The starting design is a helical minibinder of 85 residues that lays its first and third helices against an excisionase-family DNA binding domain-containing protein from Marinobacter.

Target: MSRTPGKFYNHSTKTEYIALSRVAEVVGVPASVITDAISNGSLPVQEISGCRCIAVVDLFKFTDEGGAV

Starting design: SSELLRIRARLNFSKYLASMLKEELAGGSARVRNLVASLKRFVEDFERKVKAGEASERDGKRFLSEAKRYYEKIRDQDAAELANN

In silico complex, binder last:
Amino acid sequence: MSRTPGKFYNHSTKTEYIALSRVAEVVGVPASVITDAISNGSLPVQEISGCRCIAVVDLFKFTDEGGAV
Amino acid sequence: SSELLRIRARLNFSKYLASMLKEELAGGSARVRNLVASLKRFVEDFERKVKAGEASERDGKRFLSEAKRYYEKIRDQDAAELANN
């Protein structure tokens, strides 16, 4: 699937999935912002092969809607 | 401020995507690689505006919308080329 650690692309969903541990760094926000967003449901989390991941399409919506802050 | 944080989050996310696509699609067609290069230049242009203190919240929203369009176009083009092979 993916050749980059902590990321993979799914051809069926036409989006990348980013390992949860990397999302705060990718967006450039404190980890608590991501944790809070997951807790309140504004940022969906998916489990793929035992790894918790966030879809890039959901990160577009999250950052577009100002949820990163 | 929350406004600055939102602008920077949109920029940082788009920078990550552009870099990731360049690395992942380095073996792609010239068409795909040119689209990725265009996204990278678009992101770099916005970064300069942010660093200059010239980007508004509205600029950030417009930037992210266009970055998303580049991403979709790149993935659609890549998918179309894979389907033809």

The binder's Phe13, Tyr16 and Leu17, on helix 1, cover a hydrophobic patch formed by target Ile18, Val26, Val56, Leu59 and Phe60. From helix 3, Leu64, Lys68 and Tyr71 also meet target Phe60. Salt bridges join binder Glu24, Lys61 and Arg75 to target Lys7, Asp64 and Glu16, respectively. All structures and binding effects described here are computed, not measured.

## Trial 1: R75F

With R75F, on helix 3, predicted binding is reduced. Arg75 lies against target Tyr9 and pairs with target Glu16. Phenylalanine keeps the Tyr9 contact but has no charge for the salt bridge. Binder Lys61 also loses its salt bridge and Tyr71 its backbone hydrogen bond, so weaker polar pairing is the likely cause.

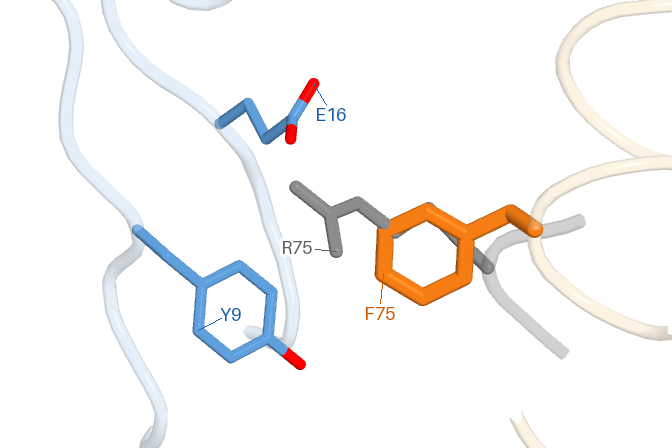
R75F, with the old side chain in gray, the new one in orange, and target Tyr9 and Glu16 in blue. Throughout, dashed lines are the polar contacts of just the one model drawn; only those that persist from model to model count as bonds in the text.

## Trial 2: Y16V and R75S

Combining Y16V and R75S puts the design far behind in the prediction. It no longer has a reliable position on the target. Valine probably cannot cover target Ile18 and Val26 as tyrosine does, and serine cannot form a salt bridge with target Glu16, but the effects cannot be separated.

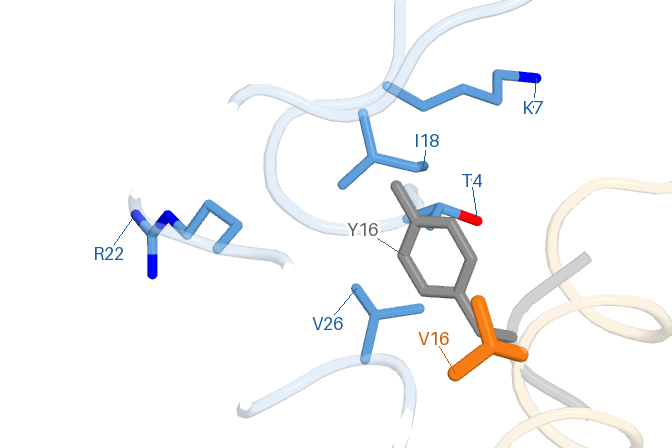
Y16V with target Thr4, Lys7, Ile18, Arg22 and Val26.

## Trial 3: F13K

Computed binding goes down sharply with F13K. Phe13 rests on target Val26, Leu59 and Phe60, whereas the lysine variant cannot be placed with confidence. A charged amine is costly to bury among nonpolar side chains, and losing the ring probably leaves the patch poorly filled.

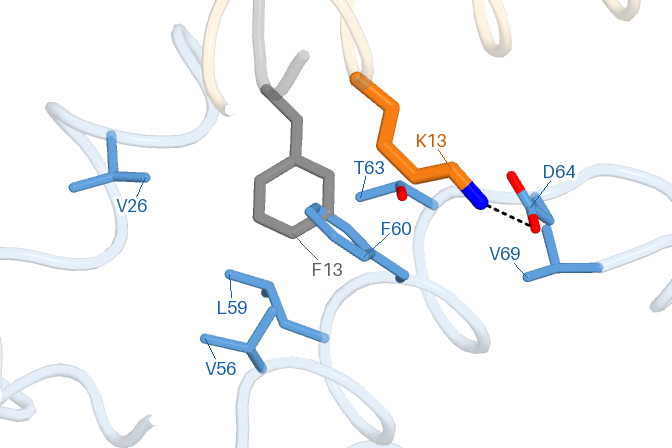
F13K among target residues including Val26, Leu59 and Phe60.

## Trial 4: R8W and F13Q

The design carrying R8W and F13Q, both on helix 1, is expected to be a much weaker binder. Its placement is uncertain. Arg8 only grazes target Val27, so suspicion falls on exchanging the well-packed Phe13 for polar glutamine. That fits the lysine result, although the tryptophan may contribute.

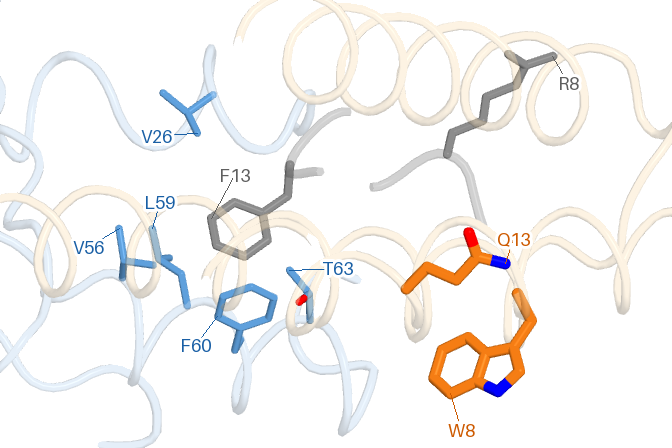
F13Q and R8W, laid onto the earlier design's pose, with target residues including Val26, Leu59 and Phe60.

## Trial 5: A9F and R75Y

Predicted affinity decreases when A9F joins R75Y. On helix 1, Phe9 settles against target Val27 and Thr63, where alanine made only marginal contact. Tyr75 meets target Tyr9 and Lys14 but gives up the Glu16 salt bridge, and binder Arg10 and Lys61 lose hydrogen bonds to the backbone of target Asp64. The added packing apparently fails to repay these losses.

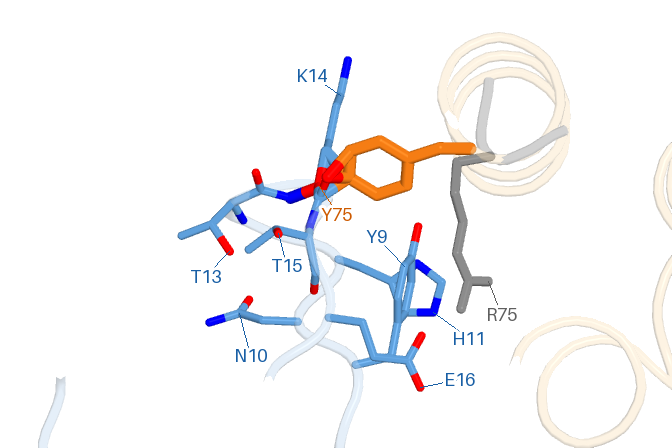
R75Y beside target residues including Tyr9, Lys14 and Glu16.

## Trial 6: K68I

K68I, on helix 3, greatly reduces predicted binding. Lys68 leans on target Phe60, and with isoleucine no dependable binding arrangement emerges. Lysine's long, flexible hydrocarbon stem can lie along an aromatic ring, which shorter, branched isoleucine may be unable to copy despite being more hydrophobic.

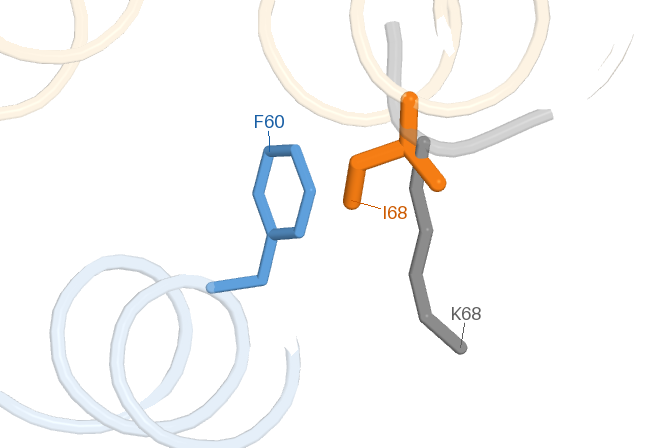
K68I next to target Phe60.

## Trial 7: Y71M

The Y71M variant comes out behind in the prediction. Methionine preserves the packing against target Val56 and Phe60 but loses tyrosine's contact with target Glu16, including hydrogen bonds to its side chain and backbone. The hydroxyl, the flat ring or both may matter.

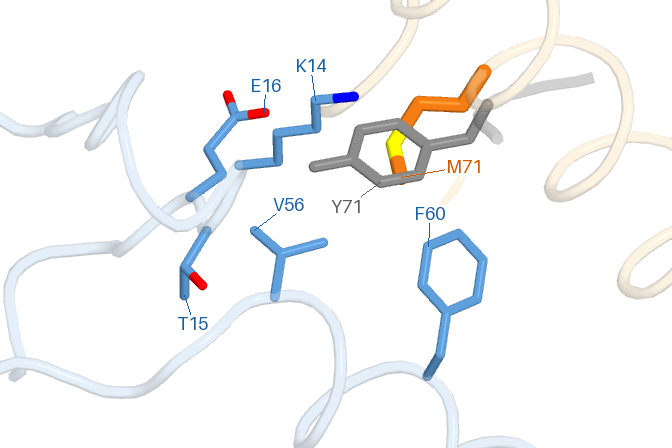
Y71M with target residues including Glu16, Val56 and Phe60.

## Trial 8: M20S

With M20S, on helix 1, predicted binding is improved. Met20 simply rests against target Lys7 and Glu16, while serine hydrogen-bonds to both and stays packed against Lys7. A small hydroxyl side chain plausibly suits these charged neighbours better, even though binder Arg75 now sits near the like charge of Lys7. This design replaces the starting one as the running best.

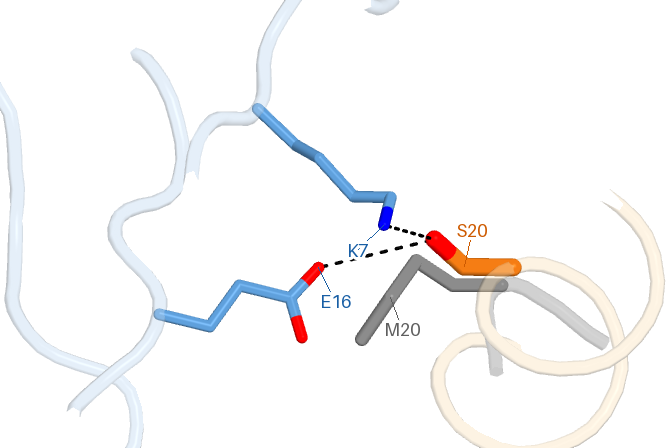
M20S with target Lys7 and Glu16.

## Trial 9: L17F

Adding L17F to the running best makes computed binding go down steeply. Leucine contacts target Val56 and Phe60, whereas phenylalanine keeps Val56 but trades Phe60 for charged Glu16. Binder Arg10 loses its hydrogen bond to target Thr63, and Lys61 its salt bridge to target Asp64, suggesting that the larger ring disturbs how both helices sit.

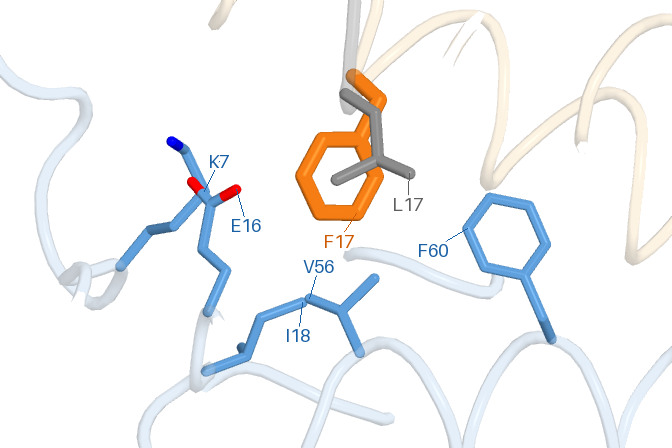
L17F among target residues including Glu16, Val56 and Phe60.

## Trial 10: Y71L

Y71L brings a large decrease in predicted affinity. In the running best, Tyr71 lies against target Val56 and Phe60, while the leucine variant has no well-defined placement. Since neither methionine nor leucine stands in for tyrosine, hydrophobicity alone seems insufficient here, and the ring's reach and shape probably count.

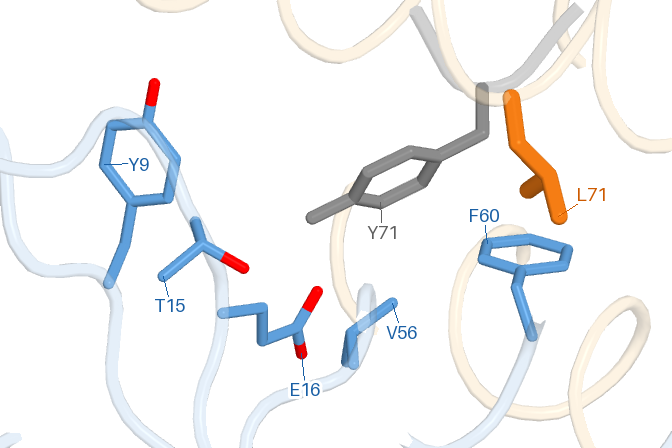
Y71L, laid onto the earlier design's pose, with target residues including Glu16, Val56 and Phe60.

## Trial 11: Y16F and A79D

Combining Y16F and A79D puts the design far ahead in the prediction. Phe16 retains contact with target Ile18 and Val26 and adds Thr4 and Lys7. On helix 3, where Ala79 had no lasting contact, aspartate hydrogen-bonds to target Tyr9 and lies against Tyr9 and Lys14. Binder Ser20 gains a hydrogen bond to target Thr4, and binder Leu82 reaches target His11.

Removing the hydroxyl may let the target's N-terminal stretch settle around the ring, while aspartate may complement the positive Lys14. Neither substitution is tested alone, and both are carried forward with M20S in the running best.

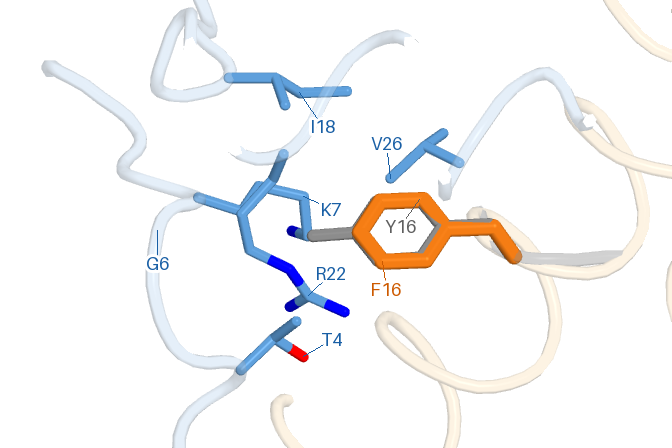
Y16F with target residues including Thr4, Lys7, Ile18 and Val26.

## Trial 12: F13L and L21Y

Together, F13L and L21Y are expected to make a much weaker binder. Leu13 still meets target Leu59 and Phe60 but no longer reaches Val26. Further along helix 1, Leu21 had no stable contact, whereas Tyr21 touches and hydrogen-bonds to target Glu16. Hydrogen bonds from binder Arg6, Arg10 and Lys61 to the target backbone are reshuffled, suggesting a shifted fit that either substitution could cause.

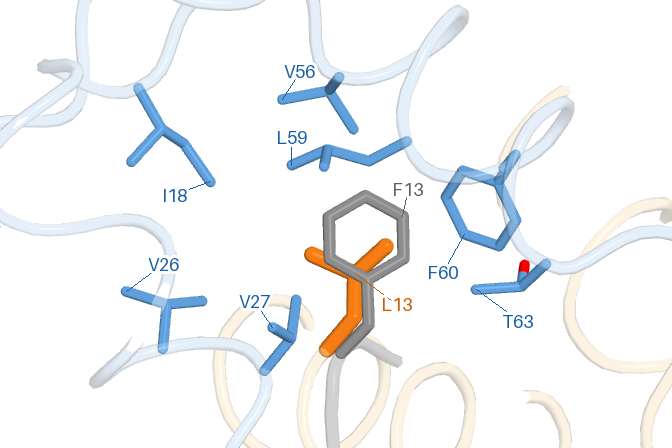
F13L among target residues including Val26, Leu59 and Phe60.

## Trial 13: L5Q

L5Q, near the start of helix 1, leaves predicted binding essentially unchanged. Glutamine gives up leucine's contact with Val69, the target's last residue, and the hydrogen bond from binder Ser20 to target Thr4 disappears. Both interactions seem dispensable. The running best keeps Leu5.

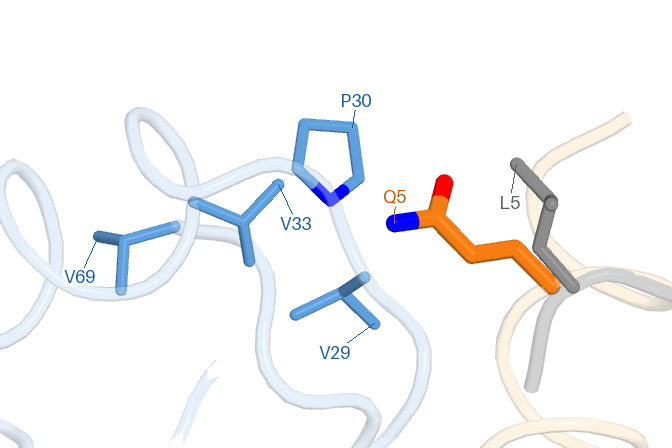
L5Q with target Val29, Pro30, Val33 and Val69.

## Trial 14: L21Y

On its own, L21Y comes out far behind in the prediction. Leucine had no steady partner, and tyrosine only brushes target Lys7 and Glu16. Binder Tyr71 gains contact with Glu16, but binder Asn12 loses its hold on target Val27, and Ser20 its hydrogen bond to Thr4. The local contacts do not explain so large a drop, so the effect may be indirect. Because L21Y alone is this costly, trial 12 cannot establish the effect of F13L.

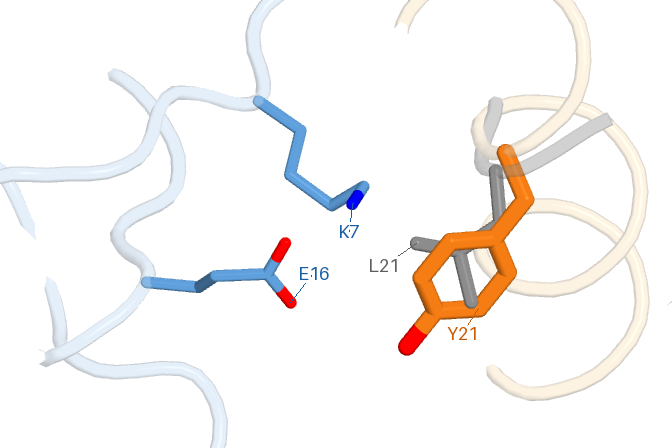
L21Y beside target Lys7 and Glu16.

## Trial 15: K40R

Computed binding stays about level with K40R. This position is on helix 2, where neither side chain engages the target, and the positive charge is conserved. The substitution is not kept.

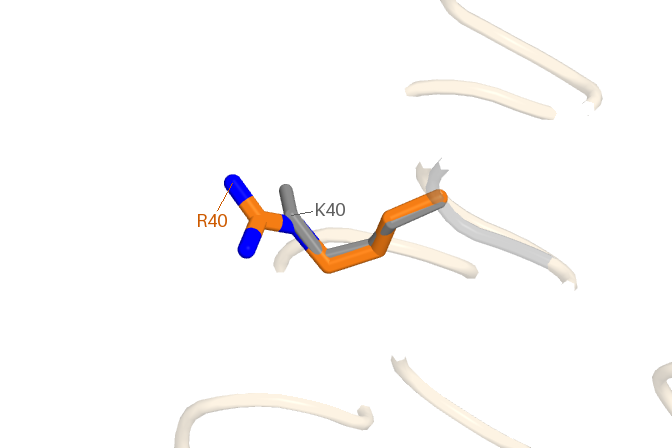
K40R, with no target residue close enough to be drawn.

## Trial 16: E23L

After E23L, on helix 1, predicted affinity is much the same. Glutamate skims target Ser2 and Thr4, and leucine skims Arg3 instead, so this position seems peripheral. Binder Ser20 again loses its hydrogen bond to Thr4 at no evident cost. The running best keeps Glu23.

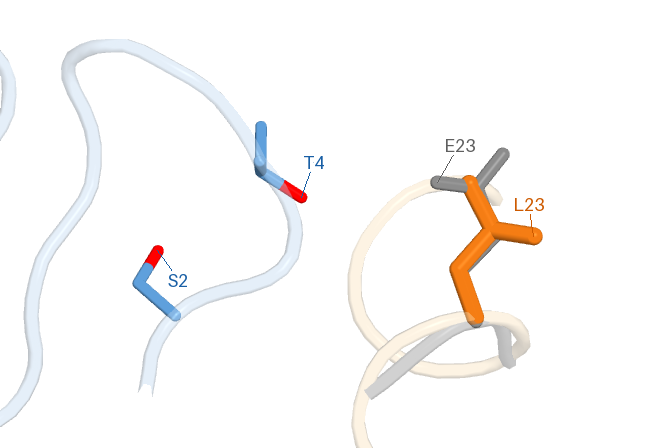
E23L near target Ser2 and Thr4.

## The final design and what the target favors

The best design overall is that of trial 11, carrying Y16F, M20S and A79D. It is expected to be a much stronger binder than the starting design, and its interface is predicted with confidence.

Final design: SSELLRIRARLNFSKFLASSLKEELAGGSARVRNLVASLKRFVEDFERKVKAGEASERDGKRFLSEAKRYYEKIRDQDDAELANN

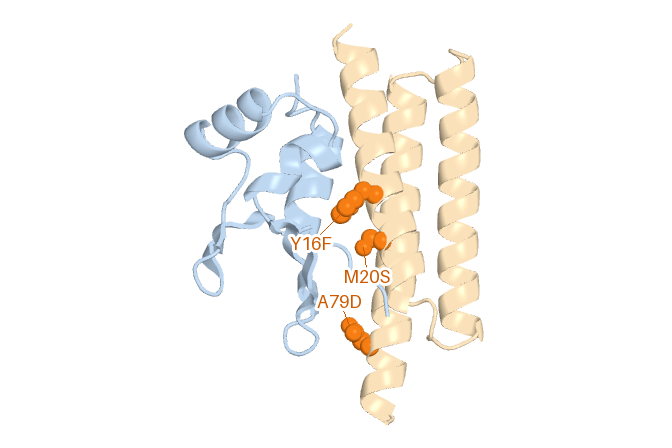
The final complex, with the target in pale blue, the binder in pale orange and the side chains changed by Y16F, M20S and A79D as orange spheres.

The predictions favor a closely fitted hydrophobic centre: phenylalanine at binder position 13 over target Val26, Leu59 and Phe60, with leucine at 17 and tyrosine at 71 against target Val56 and Phe60. Binder Leu64 and the long stem of Lys68 complete the cover of Phe60.

Around this centre they favor matched polar groups: a small hydrogen-bonding residue at binder position 20 beside target Lys7, and arginine at 75 opposite target Glu16. Phenylalanine at 16 and aspartate at 79 are favored as a pair. The links from binder Arg10 and Lys61 to target Thr63 and Asp64 appear worth preserving, though neither position is tested directly.

The changes to avoid, by these predictions, are lysine and probably other polar residues at 13, bulky aromatics at 17 or 21, isoleucine at 68, aliphatic replacements at 71 and loss of the positive charge at 75. Binder positions 5, 23 and 40 tolerate the substitutions tried but gain nothing from them.